# Design review: a helical minibinder against actinomycete thioredoxin

The starting design is a helical minibinder of 81 residues, and it finds no reliable seat on its target, a thioredoxin from Actinomycetes. All structures and effects on binding described here are computed predictions, not laboratory measurements.

Target sequence: MPDDTAGLIELRAEDFEDVLAGNDFLVINFGASWCGPCRAFRTAYTDTADENRDITFALVDVEKQPELRTAFDVEAIPKIAVLRGGALVFAHEGALPEEALQDVLRQVRELDVEELRRAAAASRA

Starting binder: SSPKVRKFQLELLARVYQRMYESGDLSGEEAERELRRMARLLRRIRRFIEENPEYAEEGRRVYRRMRRLYREYRRRVRRRR

Each round tests a swap on the reference, meaning the best design so far.

## Round 1: V5I

Binder V5, early in helix 1, has no assignable contacts while the pose is unsettled. In the V5I mutant, predicted target binding is enhanced. The binder now takes a defined position, with I5 against L116 in a target helix. The extra carbon probably helps it reach that nonpolar surface. V5I is carried forward.

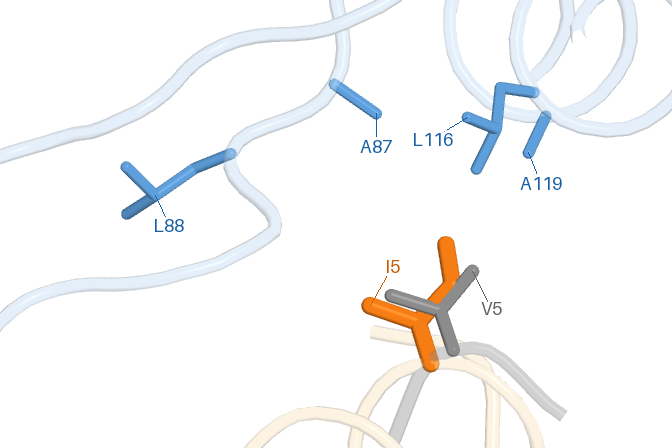
V5I near target A87, L88, L116 and A119, with the old side chain in gray, the new one in orange and target residues in blue. In every panel, a dashed line is a polar contact in that particular model; only those that persist from model to model count as bonds in the text.

## Round 2: Q9Y

Binder Q9, in helix 1, hydrogen bonds to the backbone of L88 and rests on V89, both in a target strand. Engineered into the reference, Q9Y is predicted to loosen binding greatly. The pose becomes uncertain, likely because a bulky ring cannot reproduce the amide's bond to the strand. Q9 stays.

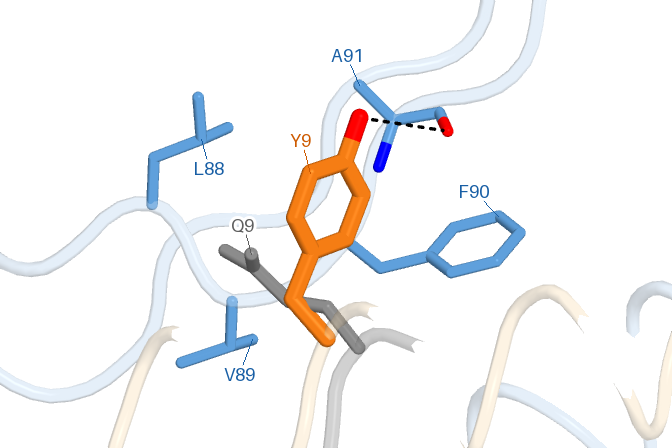
Q9Y beside target L88, V89, F90 and A91.

## Round 3: M20R

Binder M20, late in helix 1, lies against P97 in a target loop. With M20R, predicted binding moves downward. No dependable placement remains, which suggests that a charged tip suits this nonpolar spot poorly. The reference keeps M20.

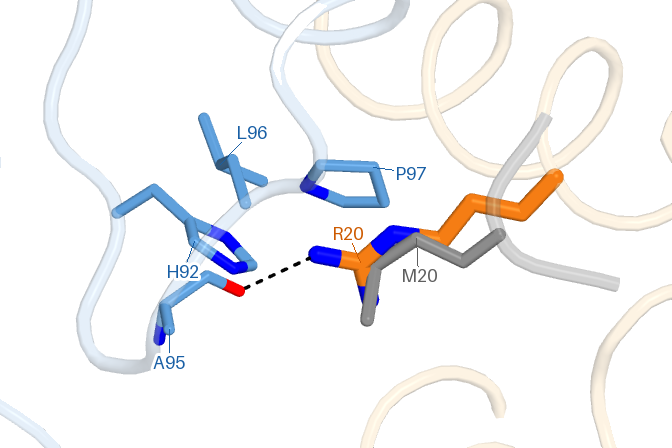
M20R with target H92, A95, L96 and P97.

## Round 4: V16I

Binder V16, in helix 1, meets the ring of target F90. Relative to the reference, V16I makes the modelled interaction weaker. The binder loses its defined position, perhaps because the fit at F90 is too close for another carbon. V16 is retained.

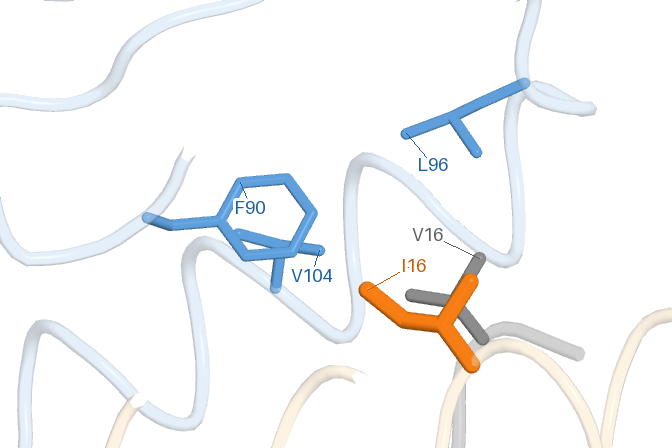
V16I among target F90, L96 and V104.

## Round 5: L13P

Binder L13, within helix 1, contacts target strand residues F90 and H92. The model says L13P weakens the interface. The complex no longer has a clear arrangement. Proline lacks both leucine's reach and the backbone NH that a helix relies on, so it may cost packing and helix shape together. L13 stays.

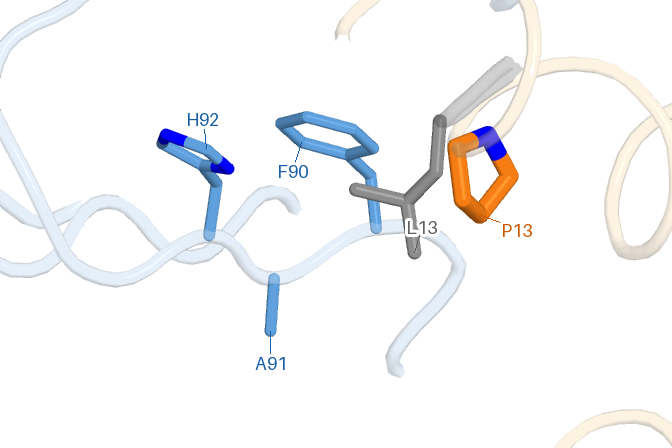
L13P next to target F90, A91 and H92.

## Round 6: S23W

Binder S23, toward the end of helix 1, only grazes target P97. S23W leaves the binder's predicted hold looser than that of the reference. Its contacts cannot be trusted, but a plausible reading is that the large indole lacks room beside the target loop. The swap is dropped.

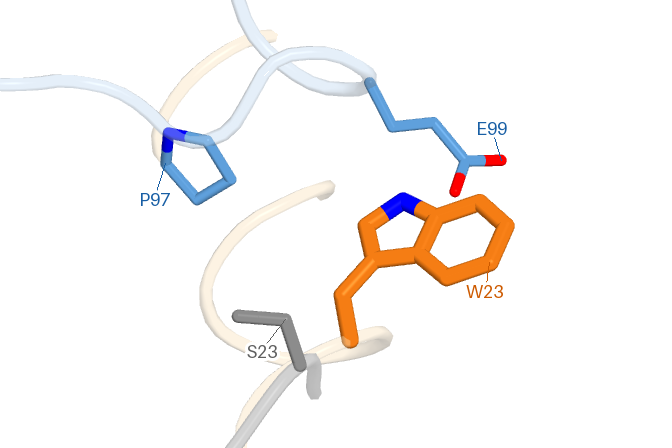
S23W near target P97 and E99.

## Round 7: M20W

Binder M20, which leans on target P97, now becomes an aromatic residue. The M20W mutant shows diminished binding in the prediction. As with arginine, the pose is unresolved. Both replacements are larger than methionine, so the site may prefer a slim, flexible, nonpolar chain. M20 remains.

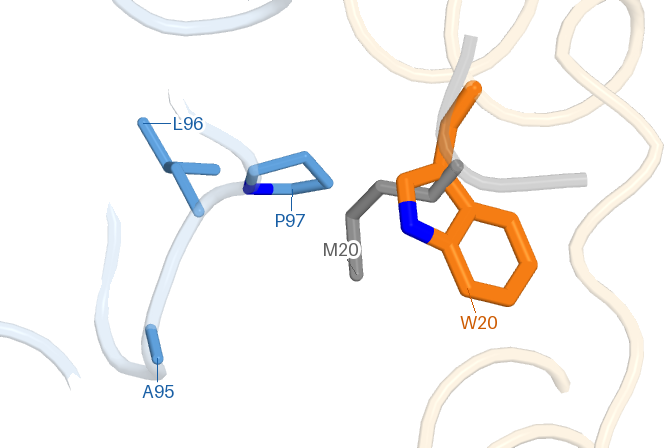
M20W beside target A95, L96 and P97.

## Round 8: L12W

Binder L12, in helix 1, sits between target strand residue F90 and target helix residues V104 and Q107. Built into the reference, L12W sharply loosens computed binding. The binder has no settled position afterward, probably because tryptophan overfills the groove between strand and helix. L12 is kept.

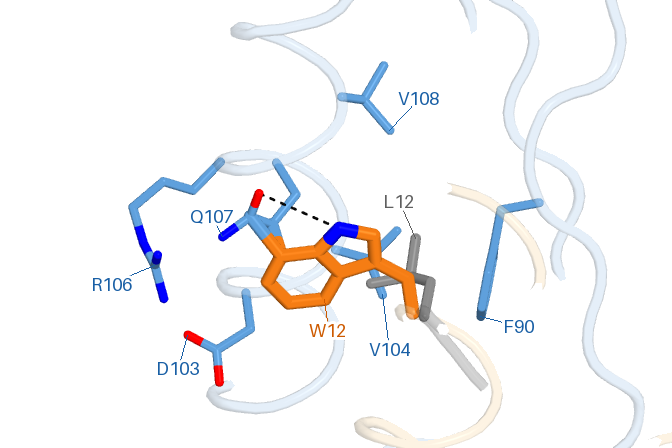
L12W with target F90, D103, V104, R106, Q107 and V108.

## Round 9: F8I

Binder F8, in helix 1, touches target V89, Q107, V108 and L111. With F8I, the direction of predicted binding is steeply upward.

I8 keeps only V89 and L111. Nearby, binder I5 moves from target L116 to A87, and binder L12 loses target V104. The shorter list of contacts does not itself explain the gain, though the shifts suggest that a smaller side chain lets the helix settle more comfortably. F8I joins the reference.

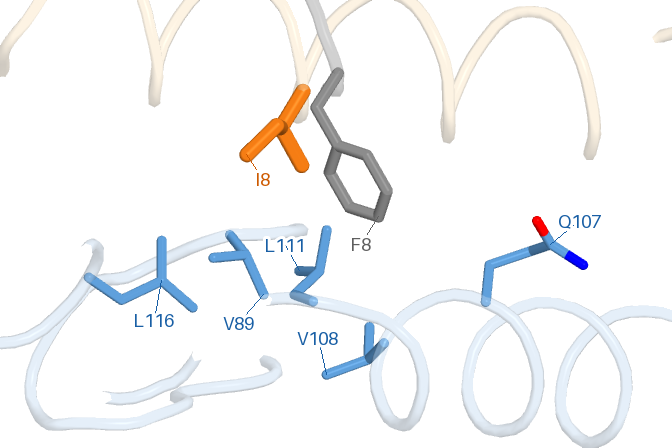
F8I among target V89, Q107, V108, L111 and L116.

## Round 10: Q9I

Binder Q9 still bonds to the target L88 backbone and lies against V89. Relative to the reference, Q9I makes the predicted interaction far weaker. The pose is again indeterminate. Aromatic and aliphatic replacements fare alike, which points to the glutamine's hydrogen bond as the likely essential feature. Q9 stays.

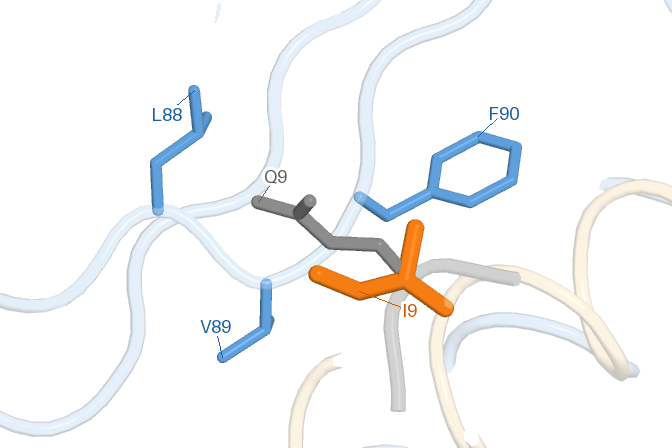
Q9I beside target L88, V89 and F90.

## Round 11: D25F

Binder D25, in the loop after helix 1, makes no consistent contact with the target. According to the model, D25F strengthens the interface. F25 lies across target loop residues A95, L96 and P97, apparently covering a nonpolar patch that a short, charged aspartate could not use. D25F is carried forward.

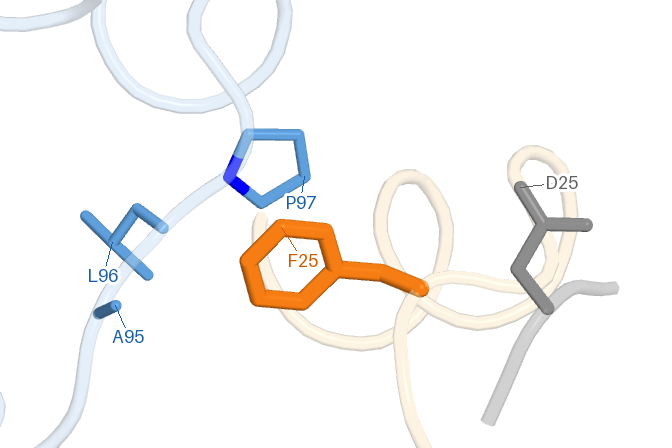
D25F with target A95, L96 and P97.

## Round 12: E34Q

Binder E34, in helix 2, brushes target H92, E93 and G94. E34Q leaves the expected hold on the target about as it was. Q34 skims only H92, binder R37 shifts its packing from target E93 to H92, and binder L13 loses H92. The charge at this peripheral position seems to matter little. The reference keeps E34.

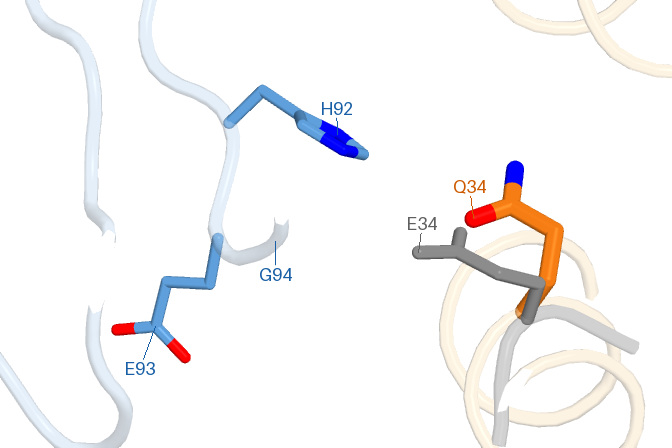
E34Q near target H92, E93 and G94.

## Round 13: Y17K

Binder Y17, in helix 1, makes glancing contact with target H92. In the Y17K mutant, predicted binding is roughly preserved. K17 forms a hydrogen bond to H92, but such a bond may add little if water can satisfy the same groups. Y17 stays.

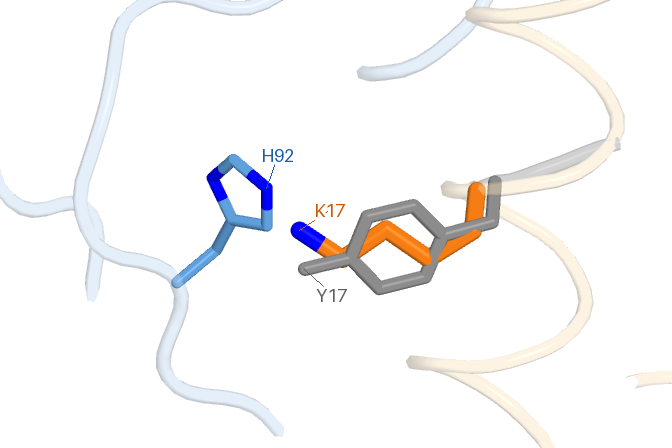
Y17K next to target H92.

## Round 14: F25Y

Binder loop residue F25 covers target A95, L96 and P97. Introduced into the reference, F25Y essentially preserves modelled binding. Y25 covers the same residues, so the ring probably does the work and the hydroxyl is merely tolerated. F25 is retained.

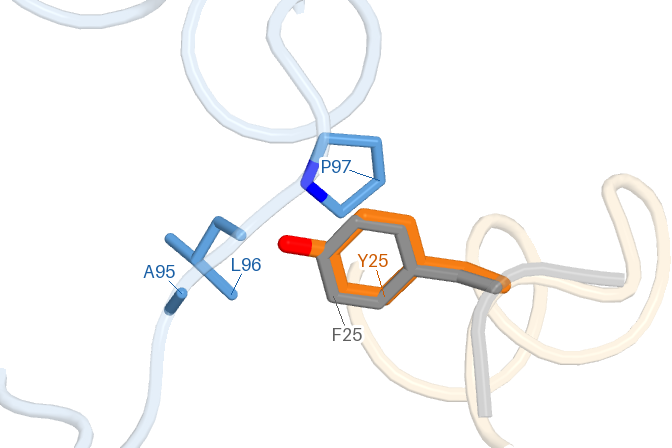
F25Y beside target A95, L96 and P97.

## Round 15: R37Y

Binder R37, in helix 2, rests on target E93 and hydrogen bonds to its backbone. With R37Y, predicted binding shows no clear movement either way. Y37 still lies against E93 but lacks the hydrogen bond, suggesting that this bond contributes little. R37 remains.

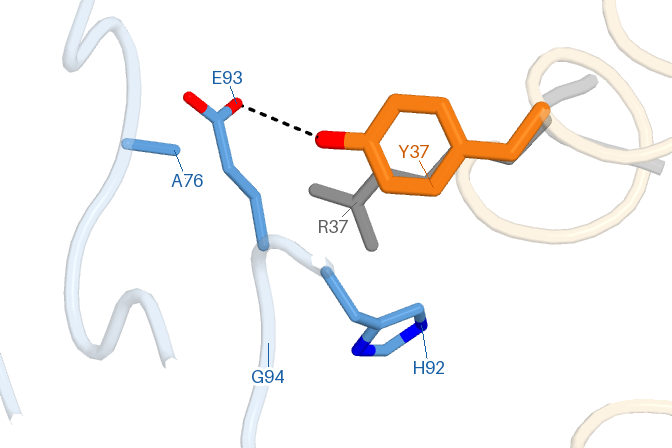
R37Y with target A76, H92, E93 and G94.

## Round 16: R19Y

Binder R19, in helix 1, forms salt bridges with target E99 and D103 and contacts A100 and D103, while lying near the like charge of target R106. Relative to the reference, R19Y makes the computed interaction stronger.

Y19 rests on target P97, E99 and A100, where the loop meets a helix. Elsewhere, binder L13 loses its packing with target H92, as does binder R37 with target E93. Ring packing and relief from charge repulsion plausibly outweigh the lost salt bridges. R19Y is carried forward.

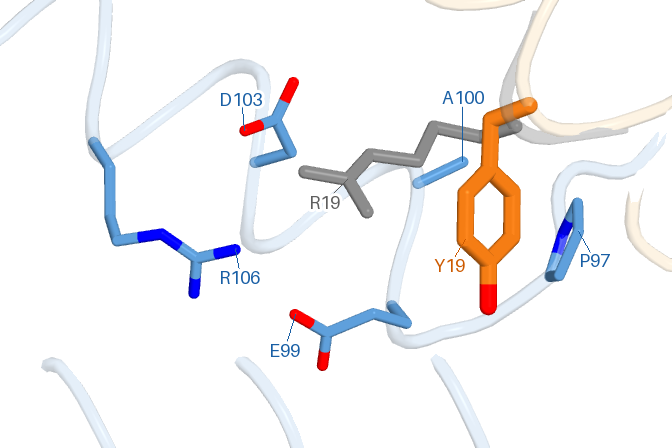
R19Y among target P97, E99, A100, D103 and R106.

## The final design: V5I/F8I/R19Y/D25F

The best design overall carries V5I/F8I/R19Y/D25F. It is predicted to bind far better than the starting design, and its interface is modelled with confidence.

Final binder: SSPKIRKIQLELLARVYQYMYESGFLSGEEAERELRRMARLLRRIRRFIEENPEYAEEGRRVYRRMRRLYREYRRRVRRRR

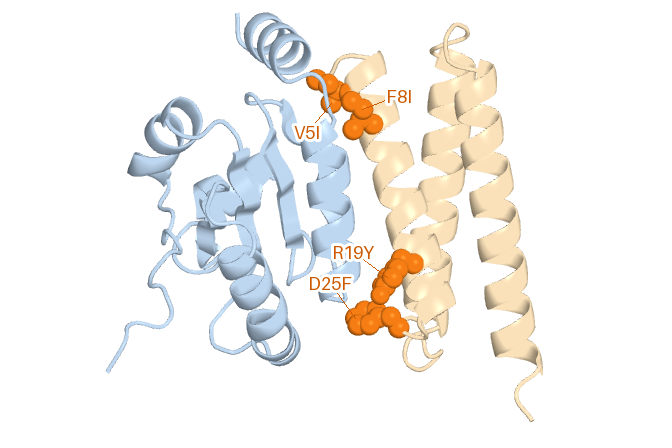
The whole final complex, with the target in pale blue, the binder in pale orange and the side chains changed by V5I/F8I/R19Y/D25F as orange spheres.

## What this target wants from a binder

The predictions favor a helix laid along the target strand from A87 to H92 and the neighboring target helix, with modest aliphatic side chains at its core. Binder I5 meets target A87 and A119, I8 meets target V89 and L111, and binder L12, L13 and V16 gather around target F90. Within this nonpolar face, position 9 favors glutamine, probably for its bond to the target L88 backbone. At the edges, binder K4 and R15 form salt bridges with target E115 and D103, respectively, though no swap tests their value.

Around target P97, the predictions favor nonpolar coverage from binder Y19, M20 and an aromatic ring at position 25, either phenylalanine or tyrosine. Binder positions 17, 34 and 37 tolerate the swaps tried without a clear gain.

The predictions disfavor replacing Q9 with tyrosine or isoleucine, putting proline at 13 or arginine at 20, and adding bulk at 12, 16, 20 or 23. Fit appears to count for more than size, since isoleucine is preferred both to the smaller valine at 5 and to the larger phenylalanine at 8.